# Substitutions in a nanobody against the toxin RelE

The target is the bacterial addiction module toxin RelE: MKLEYKPQVLKQLKKISLNEKKKIIRKLENLLEDPLAGKPLKGELEGLKSLRAWPYRIIYQLNKKSIVIFSISHRQSAYK

The starting nanobody, numbered sequentially along its chain: QVQLVESGGGSVQAGGSLRLSCAASGNTRRIKFMGWFRQAPGKEREGVAALSTGSGRTYYADSVKGRFTVSLDNAKNTVYLQMNSLKPEDTALYYCAATNLDLGSGRLAAELYRYWGQGTQVTVSA

All structures here, and every gain, loss or tie in binding, are computed rather than measured.

## Step 1: aspartate 102 to glutamate

Glutamate at binder position 102 gives predicted parity with the starting design, the first baseline. Asp102, in the CDR3 loop, forms a salt bridge with target Lys2. Glu102 loses it but keeps the packing against Lys2 and the backbone hydrogen bond to target Leu3, so the bridge looks dispensable.

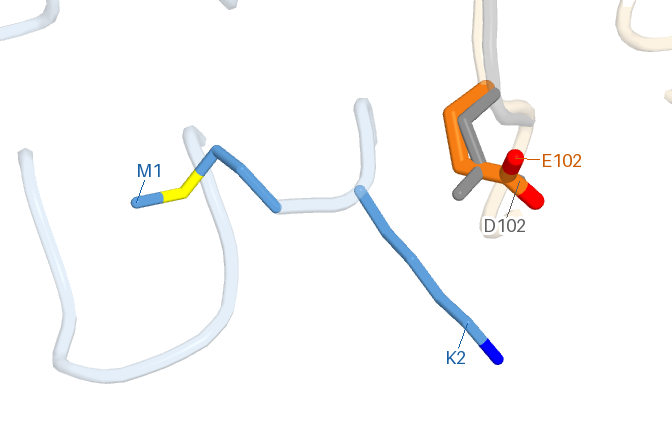
Aspartate 102 to glutamate near target Met1 and Lys2, with the old side chain gray, the new one orange and target residues blue. Throughout, dashed lines are the polar contacts of just the one model drawn; the text goes by what most predictions agree on, which may be fewer bonds.

## Step 2: leucine 101 to phenylalanine, arginine 114 to tyrosine

With Phe101 and Tyr114, the modelled association deteriorates sharply. In the baseline's CDR3, Leu101 nestles against target Leu3, Ile25, Leu28 and Glu29, and Arg114 pairs with Glu29. The variant has no reliable placement, and either crowding at 101 or the lost charge could be responsible.

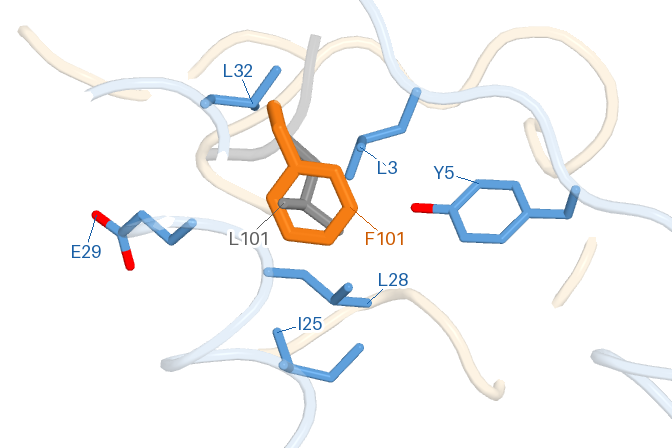
Leucine 101 to phenylalanine among target Leu3, Ile25, Leu28 and Glu29.

## Step 3: serine 105 to tyrosine, glycine 106 to isoleucine

The Tyr105 and Ile106 variant is predicted to bind more weakly than the baseline. Both CDR3 positions keep their hydrogen bonds to target Tyr5, while Tyr105 adds contact with target Glu4, and Ile106 with Tyr5 and Leu10. These added contacts do not explain the decline.

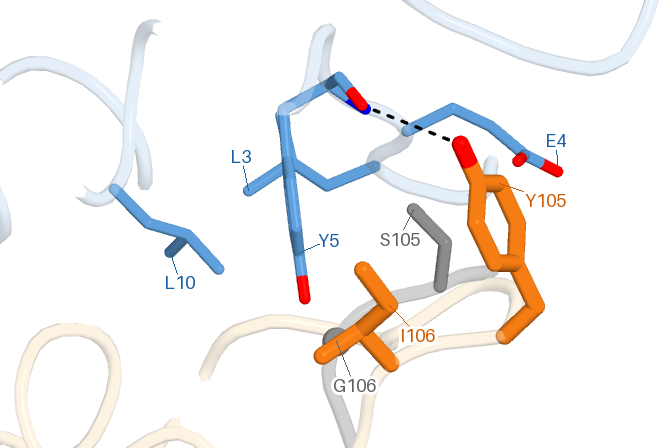
Serine 105 to tyrosine and glycine 106 to isoleucine beside target Glu4, Tyr5 and Leu10.

## Step 4: aspartate 102 to lysine

Lysine at 102 leaves predicted affinity about level. The salt bridge goes, but Lys102 still lies against target Lys2 and bonds to Leu3 through its backbone. Tolerance of a reversed charge suggests that the main chain matters more here.

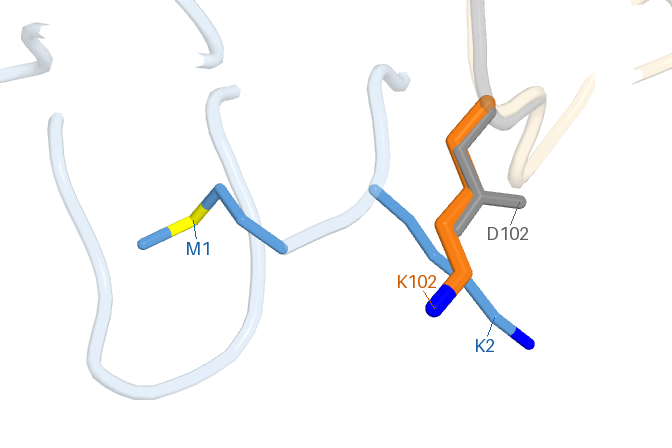
Aspartate 102 to lysine near target Met1 and Lys2.

## Step 5: asparagine 100 to isoleucine

With Ile100, the computed association seems to hold. Asn100, in CDR3, rests against target Glu29, and isoleucine does the same, so the polar amide appears to contribute little.

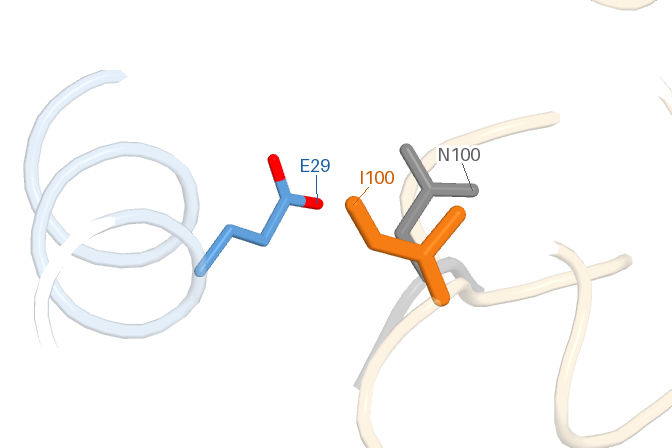
Asparagine 100 to isoleucine beside target Glu29.

## Step 6: asparagine 100 to histidine

The His100 variant is about equal to the baseline in predicted binding. The ring takes over asparagine's contact with target Glu29 and adds nothing new.

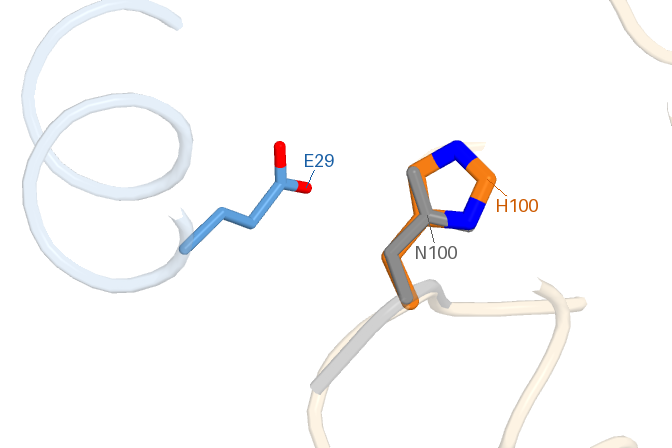
Asparagine 100 to histidine beside target Glu29.

## Step 7: serine 105 to phenylalanine, glycine 106 to leucine

Phe105 with Leu106 brings a large loss of predicted affinity. The original small residues both hydrogen-bond to target Tyr5, whereas this variant cannot be positioned with confidence. This stretch of loop may lack room for two bulky side chains.

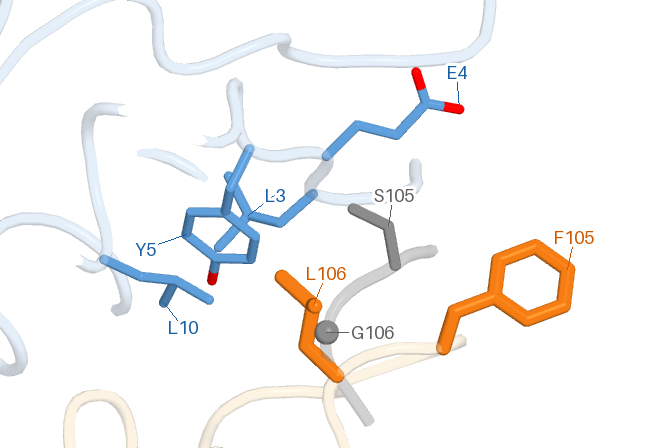
Serine 105 to phenylalanine and glycine 106 to leucine near target Glu4, Tyr5 and Leu10.

## Step 8: arginine 30 to tyrosine, aspartate 102 to leucine

With Tyr30 and Leu102, the modelled association deteriorates. Binder Arg30, in CDR1, forms a salt bridge with target Glu33, while tyrosine finds no lasting contact. Leu102 loses the bridge to target Lys2 but keeps the packing and backbone bond. Earlier tolerance at 102 points toward the arginine, though neither substitution is isolated.

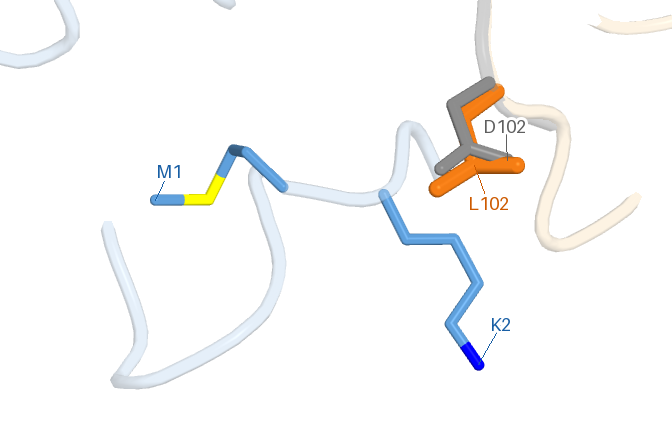
Aspartate 102 to leucine near target Met1 and Lys2.

## Step 9: alanine 109 to leucine

The Leu109 variant is a weaker predicted binder than the baseline. Alanine and leucine at this CDR3 position both touch target Leu10, so the contacts leave the loss unexplained. The longer side chain may fit less comfortably.

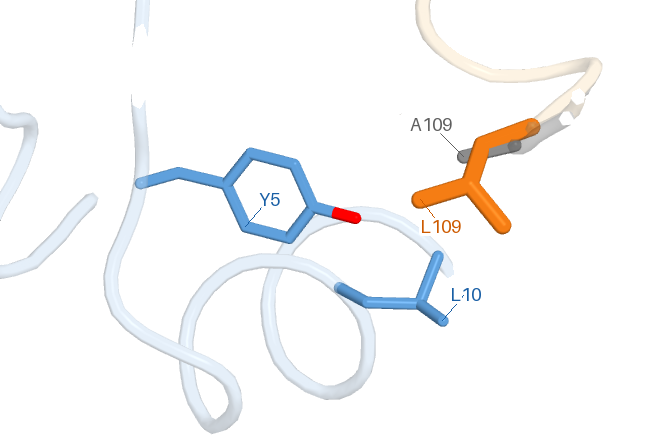
Alanine 109 to leucine near target Tyr5 and Leu10.

## Step 10: leucine 101 to histidine

Histidine at 101 causes a large drop in predicted affinity. It keeps target Leu3 and Glu29, reaches Leu32 and hydrogen-bonds to Tyr5, but gives up leucine's contacts with Ile25 and Leu28. A polar ring probably suits this largely hydrophobic site poorly, even with a new hydrogen bond.

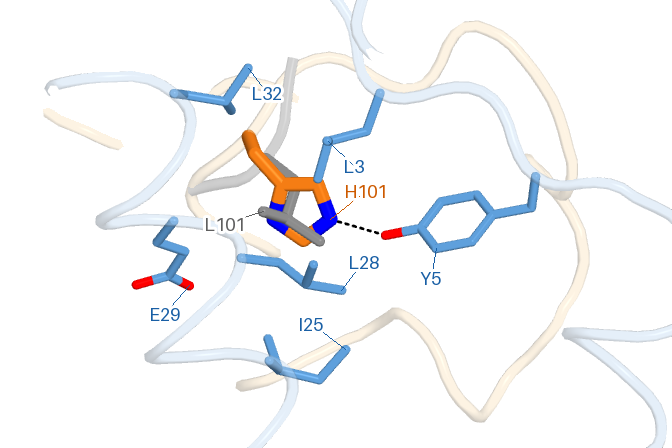
Leucine 101 to histidine among target Leu3, Tyr5, Ile25, Leu28 and Leu32.

## Step 11: glycine 106 to valine, alanine 109 to arginine

With Val106 and Arg109, the computed association deteriorates severely. Gly106 bonds to target Tyr5 and Ala109 touches target Leu10, but no dependable arrangement emerges for their replacements. Both add bulk, and one adds charge near a hydrophobic residue, so either could be at fault.

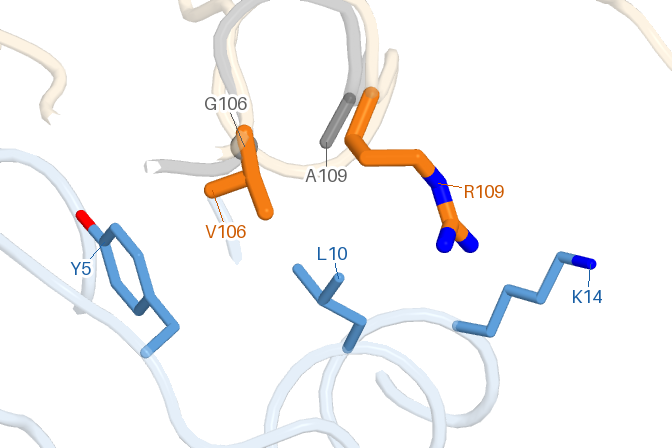
Glycine 106 to valine and alanine 109 to arginine near target Tyr5, Leu10 and Lys14.

## Step 12: leucine 103 to aspartate, glycine 104 to valine

The Asp103 and Val104 variant is predicted to bind far more weakly than the baseline. In CDR3, Leu103 only grazes target Lys2 and Leu3, while Gly104 bonds backbone to backbone with Leu3. The variant's placement is uncertain. Valine may disturb that pairing, although an effect of aspartate cannot be excluded.

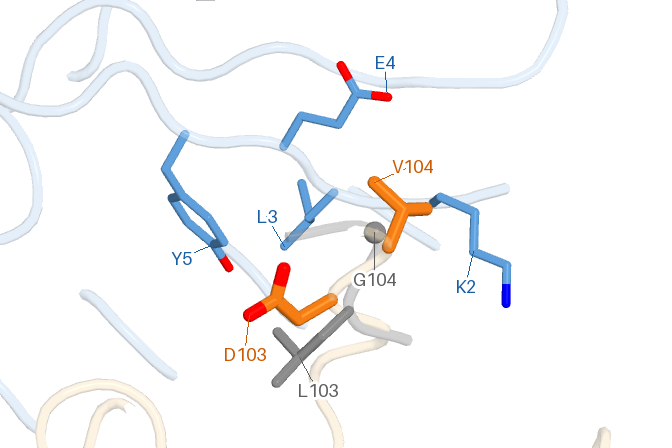
Leucine 103 to aspartate and glycine 104 to valine along target Lys2 to Tyr5.

## Step 13: leucine 101 to isoleucine, aspartate 102 to glutamine

Ile101 with Gln102 gives predicted parity. Isoleucine loses target Leu28 but retains Leu3, Ile25 and Glu29, and glutamine keeps the Lys2 packing and Leu3 backbone bond without the salt bridge. An aliphatic residue of leucine's size seems acceptable at 101.

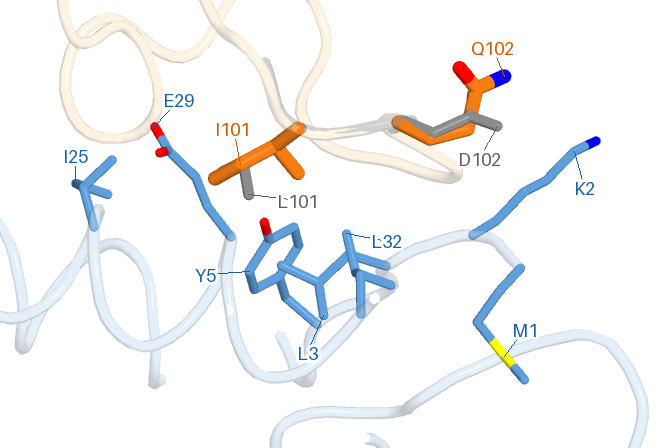
Leucine 101 to isoleucine and aspartate 102 to glutamine near target Lys2, Leu3, Ile25 and Glu29.

## Step 14: asparagine 100 to glycine

With Gly100, the modelled association improves, and this variant becomes the baseline. Packing against target Glu29 gives way to a hydrogen bond from the binder's backbone, and binder Arg114 gains contact with target Lys22 and Ile25. Removing the side chain may let the loop settle in a way that asparagine, isoleucine and histidine do not.

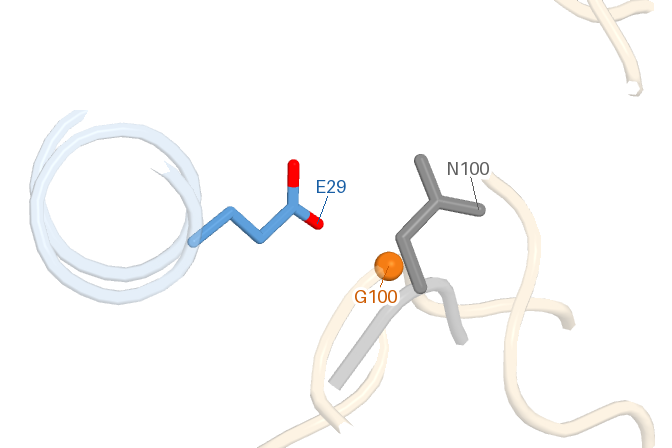
Asparagine 100 to glycine beside target Glu29.

## Step 15: glycine 106 to serine

The Ser106 variant is a weaker predicted binder than the Gly100 baseline. Glycine's backbone bond to target Tyr5 disappears, and serine merely brushes target Leu10. Every variant with a side chain at 106 has fared worse, suggesting a need for glycine's small size or flexibility.

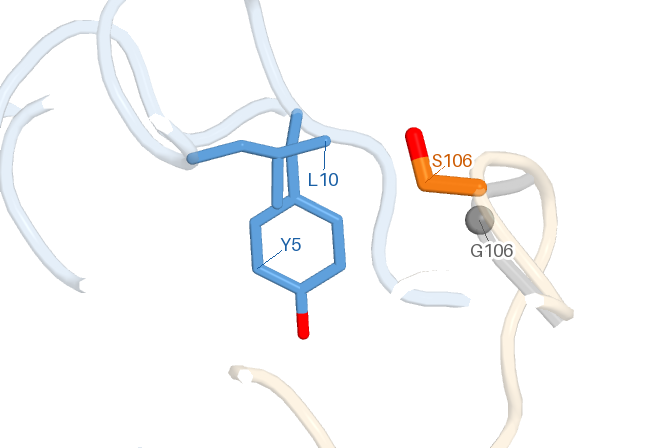
Glycine 106 to serine near target Tyr5 and Leu10.

## Step 16: leucine 101 to methionine, leucine 112 to arginine

Met101 with Arg112 produces a steep fall in predicted affinity. Leu101 occupies the site between target Leu3, Ile25 and Leu28, and Leu112, also in CDR3, covers target Tyr5 and Leu10. The variant yields no trustworthy complex. A charge on that hydrophobic surface is a plausible cause, but methionine may contribute.

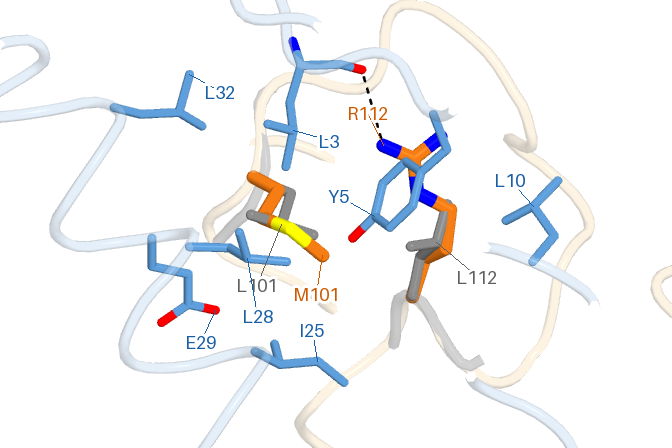
Leucine 101 to methionine and leucine 112 to arginine near target Leu3, Tyr5, Leu10, Ile25 and Leu28.

## Step 17: serine 105 to tyrosine

With Tyr105, the computed association seems to hold. Ser105 makes only light contact in this baseline, while tyrosine lies against target Glu4 and Tyr5 and bonds to the Tyr5 backbone, to no clear benefit. This tolerance implicates Ile106 in step 3, although the baseline has since changed.

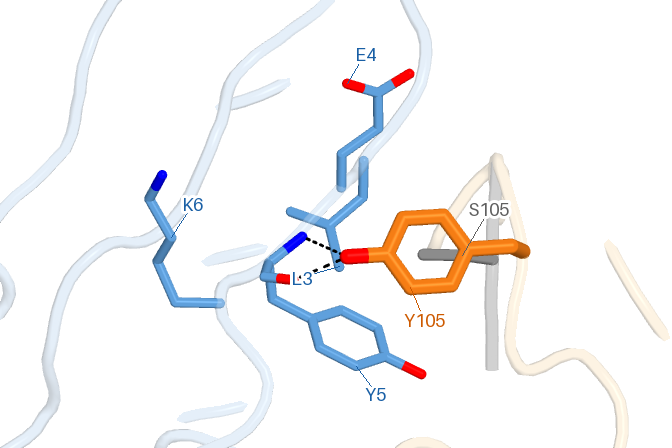
Serine 105 to tyrosine along target Leu3 to Lys6.

## Step 18: aspartate 102 to asparagine, alanine 109 to proline

The Asn102 and Pro109 variant is a stronger predicted binder than the baseline and replaces it. Asparagine trades the salt bridge with target Lys2 for a hydrogen bond to the backbone of target Met1, keeping the Lys2 packing and Leu3 bond. Proline preserves alanine's contact with target Leu10 and may stiffen the loop. Either or both could account for the gain.

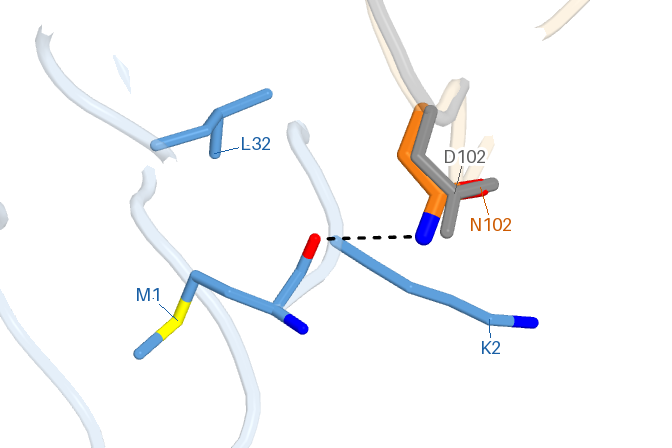
Aspartate 102 to asparagine near target Met1, Lys2 and Leu32.

## Step 19: arginine 114 to lysine

Lysine at 114 gives predicted parity, so arginine stays. Lys114 keeps the salt bridge to target Glu29 and the contacts with Lys22 and Ile25, but no longer meets the like-charged Arg26. Binder Glu44 and Glu111 gain salt bridges to target Lys14, while Asn102 loses its Lys2 packing, with no clear net effect.

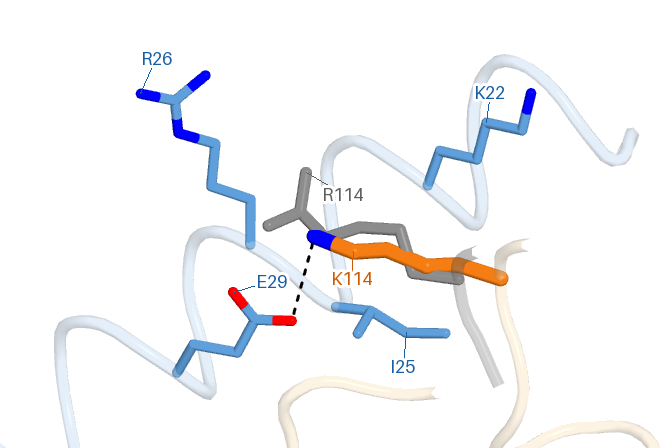
Arginine 114 to lysine near target Lys22, Ile25, Arg26 and Glu29.

## The final design and what the target favors

The best design carries asparagine 100 to glycine, aspartate 102 to asparagine and alanine 109 to proline. It has a confidently modelled interface and is predicted to bind far better than the start.

Its sequence is: QVQLVESGGGSVQAGGSLRLSCAASGNTRRIKFMGWFRQAPGKEREGVAALSTGSGRTYYADSVKGRFTVSLDNAKNTVYLQMNSLKPEDTALYYCAATGLNLGSGRLPAELYRYWGQGTQVTVSA

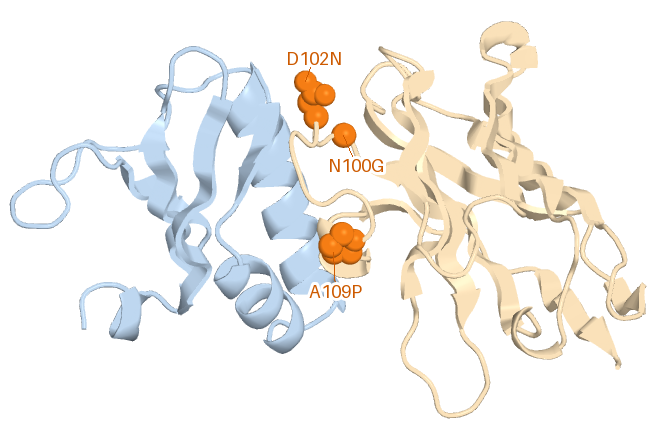
The final complex, with the target pale blue, the binder pale orange and side chains that differ from the start as orange spheres.

The predictions favor a CDR3 that follows the target's first strand through backbone hydrogen bonds, from binder positions 102 and 104 to Leu3 and from Gly106 to Tyr5. Glycine is preferred at 100, where it bonds to target Glu29, and at 106, and is safest kept at 104. Position 102 accepts varied side chains and needs no negative charge, while 105 tolerates tyrosine.

Hydrophobic contact is best supplied by leucine or perhaps isoleucine at 101, against target Leu3 and Ile25, by compact alanine or proline at 109, against Leu10, and by Leu112 over Tyr5 and Leu10. Arginine or lysine at 114 complements target Glu29. Binder Arg30, which ends up hydrogen-bonded to target Asn30, also seems worth keeping.

The predictions disfavor histidine at 101, leucine at 109 and every side chain tried at 106. Less certainly, since the evidence comes from paired substitutions, they warn against phenylalanine at 101 and charges at 109 or 112.